The target is the ferrous iron transporter FeoA-like domain-containing protein from Marispirochaeta.

Target sequence: MRHSDGNTMMTLRTPADLRTGRSCRVSALGKGRSFRARMVSLGIRPGAILTVVGGHGAGPRLLQVGPQRVMIGAEMVRHIFVTEEPYNE

Starting minibinder sequence: MSLEEKIESMDPEDLVEFFEAYKEELKKRGILSGVKPRPGDSSSDDDDDFNLYLRKTVNVKSSSGKKQRVTLWVYVSKDGKSIEILMRIRPLKQ

Modelled complex:
């Protein structure tokens, strides 16, 4: 059983799975050492809060990460795993 | 007009759509055709499948007048089949 949380299918997602305006918390980074370091240097590390501020479809995403905004390409964004912040419990 | 001039002339938030178009333009210009596929020697614990093609950093003002530093990274995959773009928009003091 995946980590269900009271009738919401709370599965690991990427920022590309969220609508604009939603916030999420980084749960993990995929791939290996170089990718992880690249993401951490942008503030995208486990525990960080990201807000989706732009992008759609199969394209890149623009994310708010602390005081800065970061655009992540579509291929790389698929390796940033997040949990959506609760919004309508 | 050069890429630097484009970055300097556009609001950073509008650059997202520009770089989608820029990626397609780079493909049409054939930048992928000059990339040599690497052997699988990058299969160590380092999974870096991309080579940095271009990095640019410029200071700009947003439409609201805030000073910002924009950094752009253009990566080309080692297999020569894809382009990935990263961009960071960082506020500057004053």
């Amino acid at each position: 059983m995946r980590h269900s949380d009271g009738n919401t299918m709370m599965t690991l997602r990427t920022p590309a799975d969220l609508r604009t305006g939603r916030s999420c918390r980084v749960s993990a980074l995929g791939k290996g050492r170089s990718f992880r370091a690249r993401m951490v240097s942008l503030g995208i590390r486990p525990g960080a809060i990201l807000t989706v501020v732009g992008g759609h479809g199969a394209g890149p995403r623009l994310l708010q990460v602390g005081p800065q905004r970061v655009m992540i390409g579509a291929e790389m964004v698929r390796h940033i795993f997040v949990t959506e912040e609760p919004y309508n419990e | 007009m050069s890429l630097e001039e484009k970055i300097e002339s556009m609001d950073p938030e509008d650059l997202v759509e520009f770089f989608e178009a820029y990626k397609e333009e780079l493909k049409k210009r054939g930048i992928l055709s000059g990339v040599k596929p690497r052997p699988g020697d990058s299969s160590s614990d380092d999974d870096d499948d991309f080579n940095l093609y271009l990095r640019k950093t410029v200071n700009v003002k947003s439409s609201s007048g805030k000073k910002q530093r924009v950094t752009l990274w253009v990566y080309v995959s080692k297999d020569g089949k894809s382009i990935e773009i990263l961009m960071r928009i960082r506020p500057l003091k004053q």

All structures and outcomes described here are computed predictions, and none comes from an experiment.

Round 1 introduces p.Asp48Ser/p.Met87Phe into the binder, and computed binding is essentially unchanged. In a loop, Ser48 gives up the aspartate's salt bridge to target Arg38 and its contact with target Ser34. On strand 3, Phe87 keeps the backbone hydrogen bond to target Met71 and also reaches target Leu62. Loss and gain may cancel, and the starting design remains the parent.

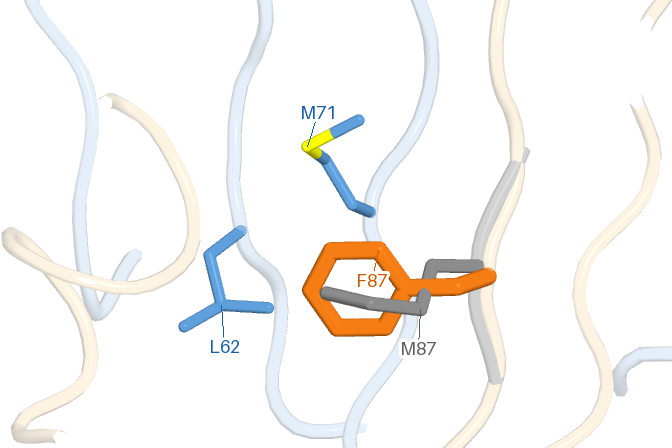
The p.Met87Phe mutation, with the old side chain in gray, the new one in orange, and target Leu62 and Met71 in blue. Each close-up shows one of several predicted models, with close polar atoms joined by dashes; the discussion ignores those that don't recur across predictions.

In round 2, p.Leu86Thr/p.Met87Ile is predicted to be harmless but no improvement, and is not retained. Leu86 on binder strand 3 rests against target Arg38, Met39, Ile72 and Met76, whereas the smaller threonine only grazes this region. Ile87 preserves the backbone bond to target Met71, suggesting that the strand pairing tolerates different side chains.

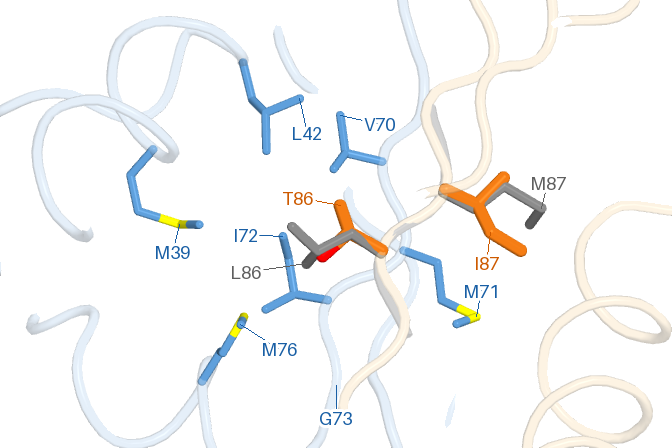
The p.Leu86Thr/p.Met87Ile mutations beside target Met39, Leu42, Met71, Ile72 and Met76.

Round 3, p.Tyr75Gln/p.Ile85Asp, is strongly disfavored by the calculation. In the parent, Tyr75 on strand 2 lies against target Arg38 and Met76, while Ile85 on strand 3 touches target Met71 and bonds through its backbone to target Gly73. The mutant cannot be placed reliably, so its contacts are unknown. Losing an aromatic ring and putting a charge beside a nonpolar residue are both plausible costs.

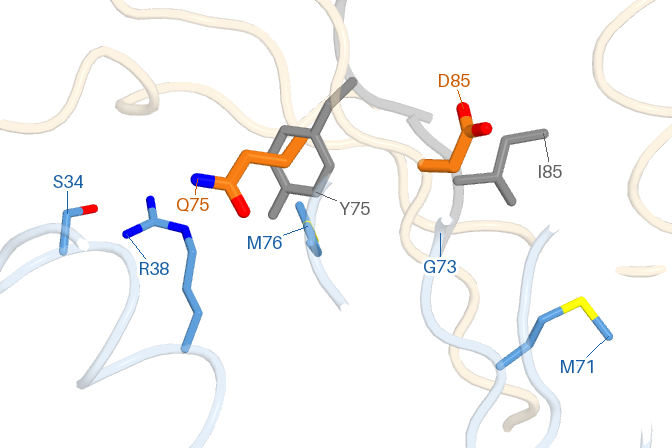
The p.Tyr75Gln/p.Ile85Asp mutations with target Ser34, Arg38, Met71, Gly73 and Met76.

With p.Ser42Pro/p.Leu86Ile in round 4, computed binding goes up, and this design becomes the parent. Binder loop position 42 makes no lasting contact as either residue. Ile86 exchanges target Met39 for Leu42 while keeping target Arg38, Ile72 and Met76. A β-branched hydrocarbon may suit both the strand and this largely nonpolar patch, or proline may stiffen the loop; the effects cannot be separated.

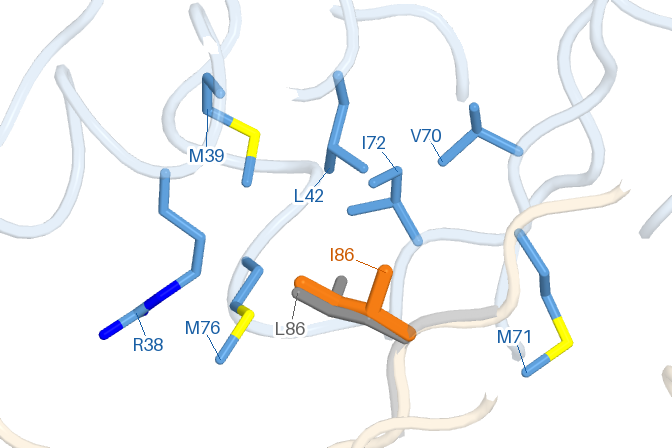
The p.Leu86Ile mutation among target Arg38, Met39, Leu42, Ile72 and Met76.

Round 5 adds p.Pro12Asp/p.Gln68Glu/p.Ile85Met and yields a better predicted binder, so all three are carried forward. Binder positions 12, on helix 2, and 68, on strand 2, previously lacked stable contacts. Both now form salt bridges with target Arg69, and Asp12 also meets target Leu62. Met85 keeps the backbone bond to target Gly73 but loses the contact with target Met71. Charge pairing is a likely, though unisolated, source of the gain.

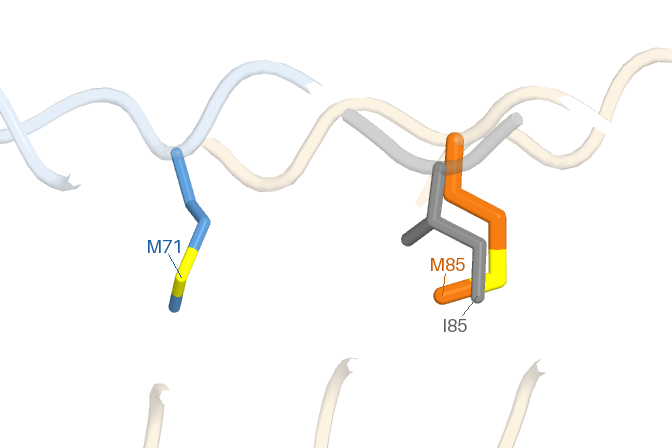
The p.Ile85Met mutation next to target Met71.

In round 6, p.Asp45Asn/p.Glu84Asn/p.Arg88His is computed to be neutral, and the parent stands. Binder loop residue 45 loses its contacts with target Gly32 and Arg33. On strand 3, Asn84 retains target Met76 but not Glu75, while His88 stays against target Leu42 and Gln68 and adds a hydrogen bond to the latter, perhaps offsetting the losses.

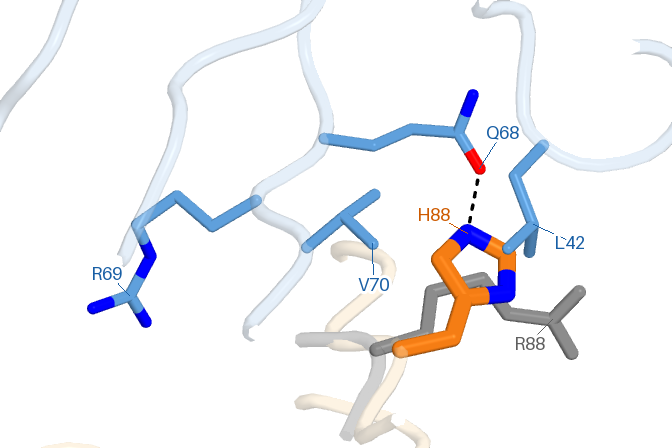
The p.Arg88His mutation with target Leu42, Gln68, Arg69 and Val70.

Round 7 tests p.Asp12Ser/p.Phe19Leu/p.Glu84Gln, and computed binding falls sharply. Ser12 offers target Arg69 a hydrogen bond in place of a salt bridge. On helix 2, the parent's Phe19 covers target Pro60, Met71 and Gly73, but leucine merely brushes Met71. Gln84 gains hydrogen bonds to the target backbone at Ala74 and Glu75, so the two helix mutations are the likelier causes.

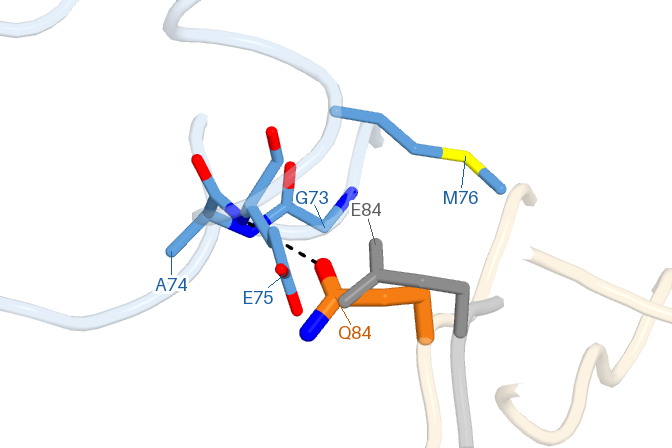
The p.Glu84Gln mutation beside target Gly73, Ala74, Glu75 and Met76.

The round 8 pair, p.Ser9Gly/p.Glu84Asp, is favored by the calculation and enters the parent. Binder loop position 9 has no persistent contact before or after. Where Glu84 simply leans on target Glu75 and Met76, Asp84 also touches target Gly73 and hydrogen-bonds to the target backbone at Ala74, Glu75 and Met76. The shorter carboxylate appears well placed to cap the start of this target helix, although the glycine may also contribute.

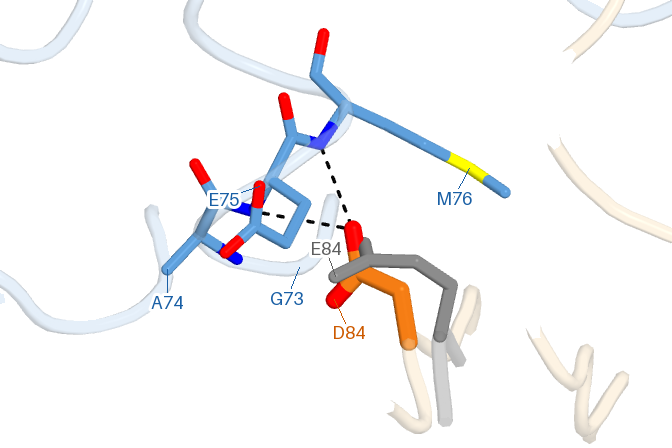
The p.Glu84Asp mutation beside target Gly73, Ala74, Glu75 and Met76.

In round 9, p.Asp47Gln/p.Glu68Trp is predicted to be harmful. Binder loop residue 47 is peripheral, skimming target Lys31 and Gly32 as aspartate and only Gly32 as glutamine. Binder Trp68 forfeits the salt bridge to target Arg69 and finds no stable replacement, which seems the larger loss.

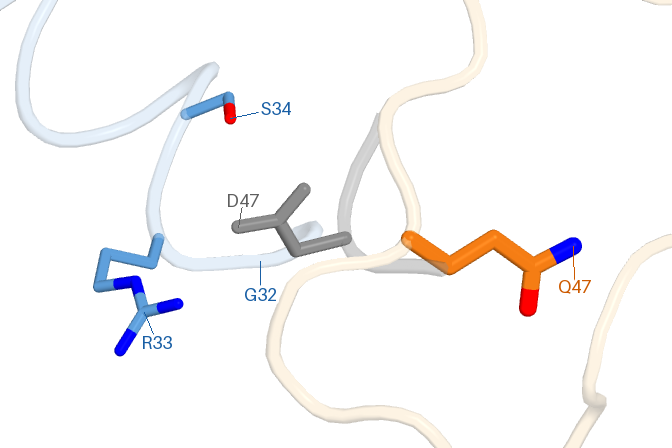
The p.Asp47Gln mutation near target Gly32, Arg33 and Ser34.

Round 10, p.Asp12Phe/p.Arg90Thr/p.Pro91Val, gives a poorer predicted binder. Phe12 lies across target Val53, Leu62 and Arg69 but cannot form a salt bridge. On strand 3, Thr90 turns a faint contact with target Gln68 into a hydrogen bond, while Val91 loses the proline's packing against target Pro67 and Gln68. The new contacts apparently do not repay the lost ones.

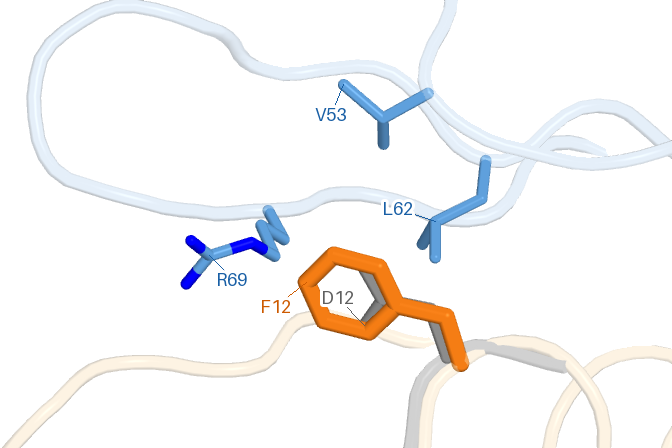
The p.Asp12Phe mutation with target Val53, Leu62 and Arg69.

Round 11 restores two starting residues through p.Asp84Glu/p.Met85Ile and is computed to be unfavorable. Binder residue 85 bonds to the backbone of target Gly73 either way. Glu84 keeps the hydrogen bond to the target backbone at Glu75 but loses those at Ala74 and Met76, supporting the inference that side-chain length matters here even at equal charge.

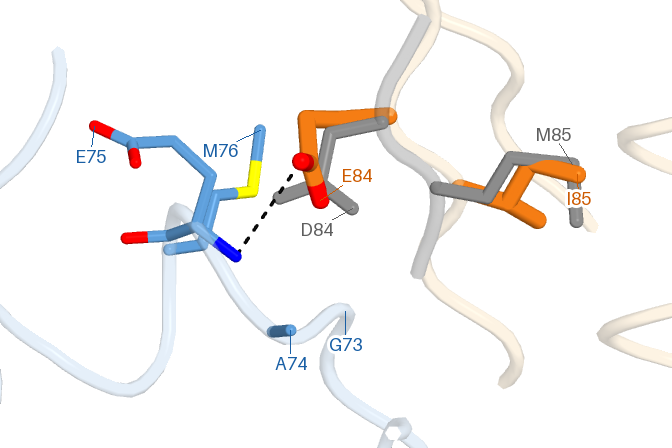
The p.Asp84Glu/p.Met85Ile mutations alongside target Gly73, Ala74, Glu75 and Met76.

With p.Phe50Lys/p.Ile89Thr in round 12, computed binding goes down. Phe50 on binder strand 1 sits against target Glu75 and Met76. Lysine abandons this packing and, despite a backbone hydrogen bond to target Arg38, brings its positive charge near target Lys31, whose salt bridge with binder Asp49 disappears. Thr89 on strand 3 retains both packing and backbone pairing with target Arg69, which points to the lysine as the probable cause.

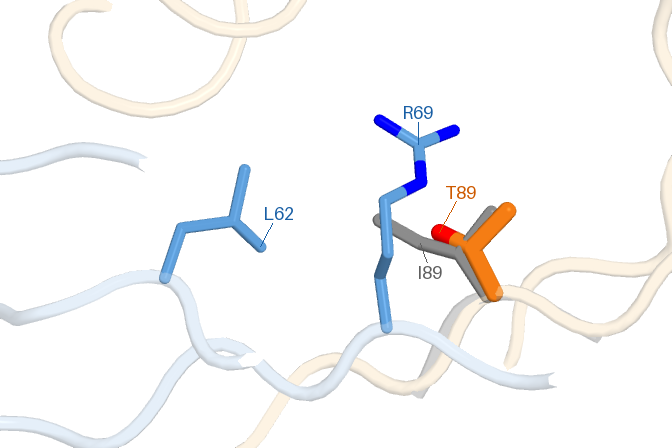
The p.Ile89Thr mutation next to target Leu62 and Arg69.

In round 13, p.Phe19Leu/p.Tyr75Asn is predicted to be very harmful. Leu19 reaches target Pro60 and Met71 but no longer Gly73. The parent's Tyr75 hydrogen-bonds to target Arg38 and presses against it and target Met76, whereas asparagine scarcely reaches Arg38. The salt bridges from binder Asp48 and Asp49 also vanish. Both replacements seem too small, though their shares of the loss are unknown.

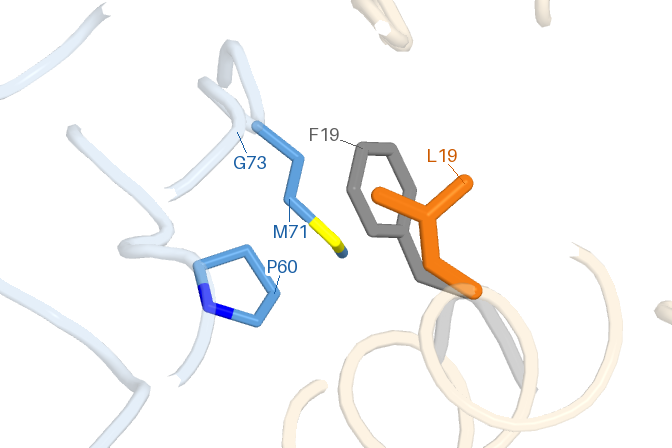
The p.Phe19Leu mutation with target Pro60, Met71 and Gly73.

Round 14 brings the reversions p.Asp12Pro/p.Ile86Leu, which the calculation strongly disfavors. Pro12 keeps target Leu62 but loses the packing and salt bridge with target Arg69. Leu86 adds target Met39 to the isoleucine's contacts, yet binder Phe50 parts from target Met76, and binder Met87 no longer packs against target Met71. The missing charge and looser neighboring contacts may both count.

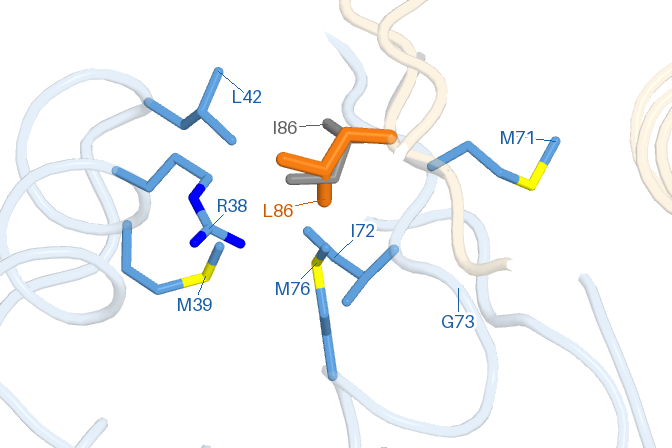
The p.Ile86Leu mutation among target Arg38, Met39, Leu42, Ile72 and Met76.

After p.Phe50Tyr/p.Lys56Asp in round 15, computed binding is about level, and the parent is kept. Tyr50 holds target Met76 while releasing Glu75, and position 56, also on binder strand 1, has no consistent contact with either charge. Either aromatic ring appears adequate at position 50.

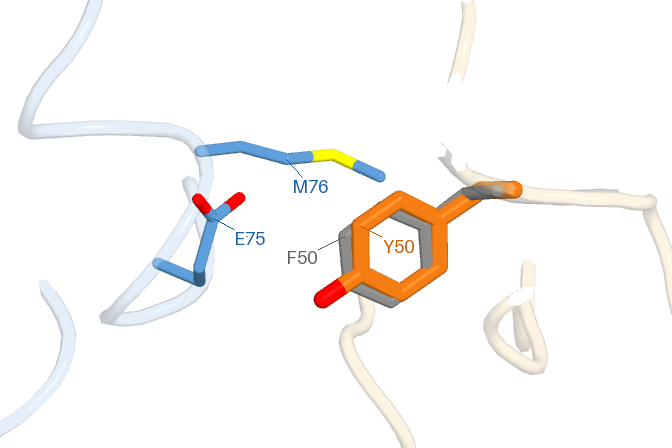
The p.Phe50Tyr mutation beside target Glu75 and Met76.

Round 16, p.Glu68Gln/p.Tyr75Trp, is predicted to make little difference and is not adopted. Binder Gln68 replaces the salt bridge to target Arg69 with a hydrogen bond. Trp75 still lies against target Arg38, without the tyrosine's hydrogen bond or its contact with target Met76. New salt bridges, from binder Lys23 to target Glu75 and binder Asp84 to target Arg38, may compensate for these and other losses.

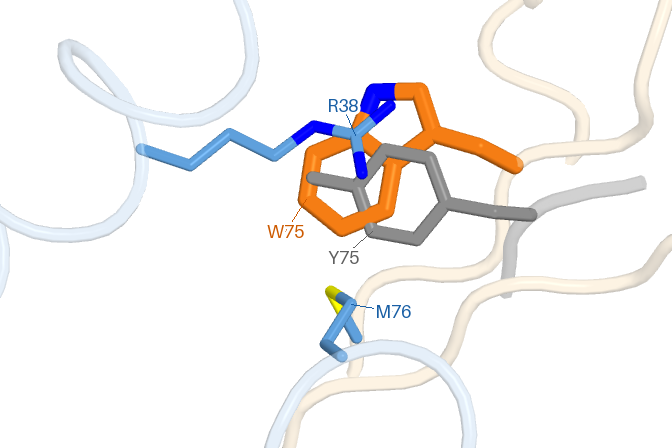
The p.Tyr75Trp mutation with target Arg38 and Met76.

The best design overall is that of round 8, a far better predicted binder than the start. It carries p.Ser9Gly/p.Pro12Asp/p.Ser42Pro/p.Gln68Glu/p.Glu84Asp/p.Ile85Met/p.Leu86Ile.

Final sequence: MSLEEKIEGMDDEDLVEFFEAYKEELKKRGILSGVKPRPGDPSSDDDDDFNLYLRKTVNVKSSSGKKERVTLWVYVSKDGKSIDMIMRIRPLKQ

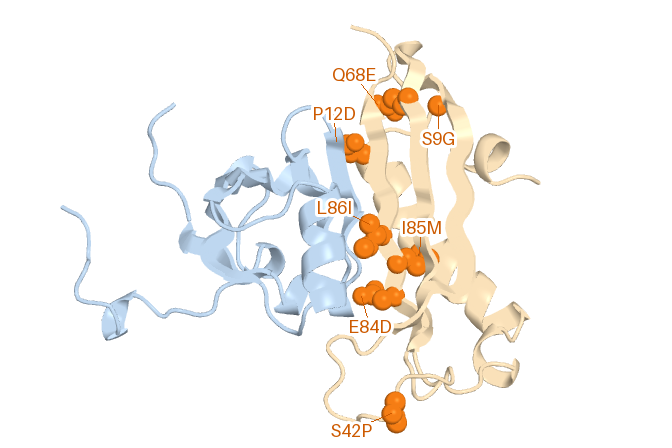
The final complex, with the target in pale blue, the binder in pale orange, and side chains that differ from the start as orange spheres.

For this target, the predictions favor a binder strand whose backbone, at positions 85, 87 and 89, pairs with target Gly73, Met71 and Arg69. On that strand they prefer isoleucine at 86, facing target Leu42, Ile72 and Met76, and a short carboxylate at 84, facing the target backbone from Ala74 to Met76. Around it they favor acidic binder residues at 12 and 68 for target Arg69, and aromatic rings at 19, 50 and 75, chiefly against target Met71, Met76 and Arg38, respectively.

The calculations argue against shrinking those rings, placing a positive charge near target Lys31 or an acid at binder position 85, and trading the acidic partners of target Arg69 for nonpolar side chains. Because every round combines mutations, each of these preferences remains an inference.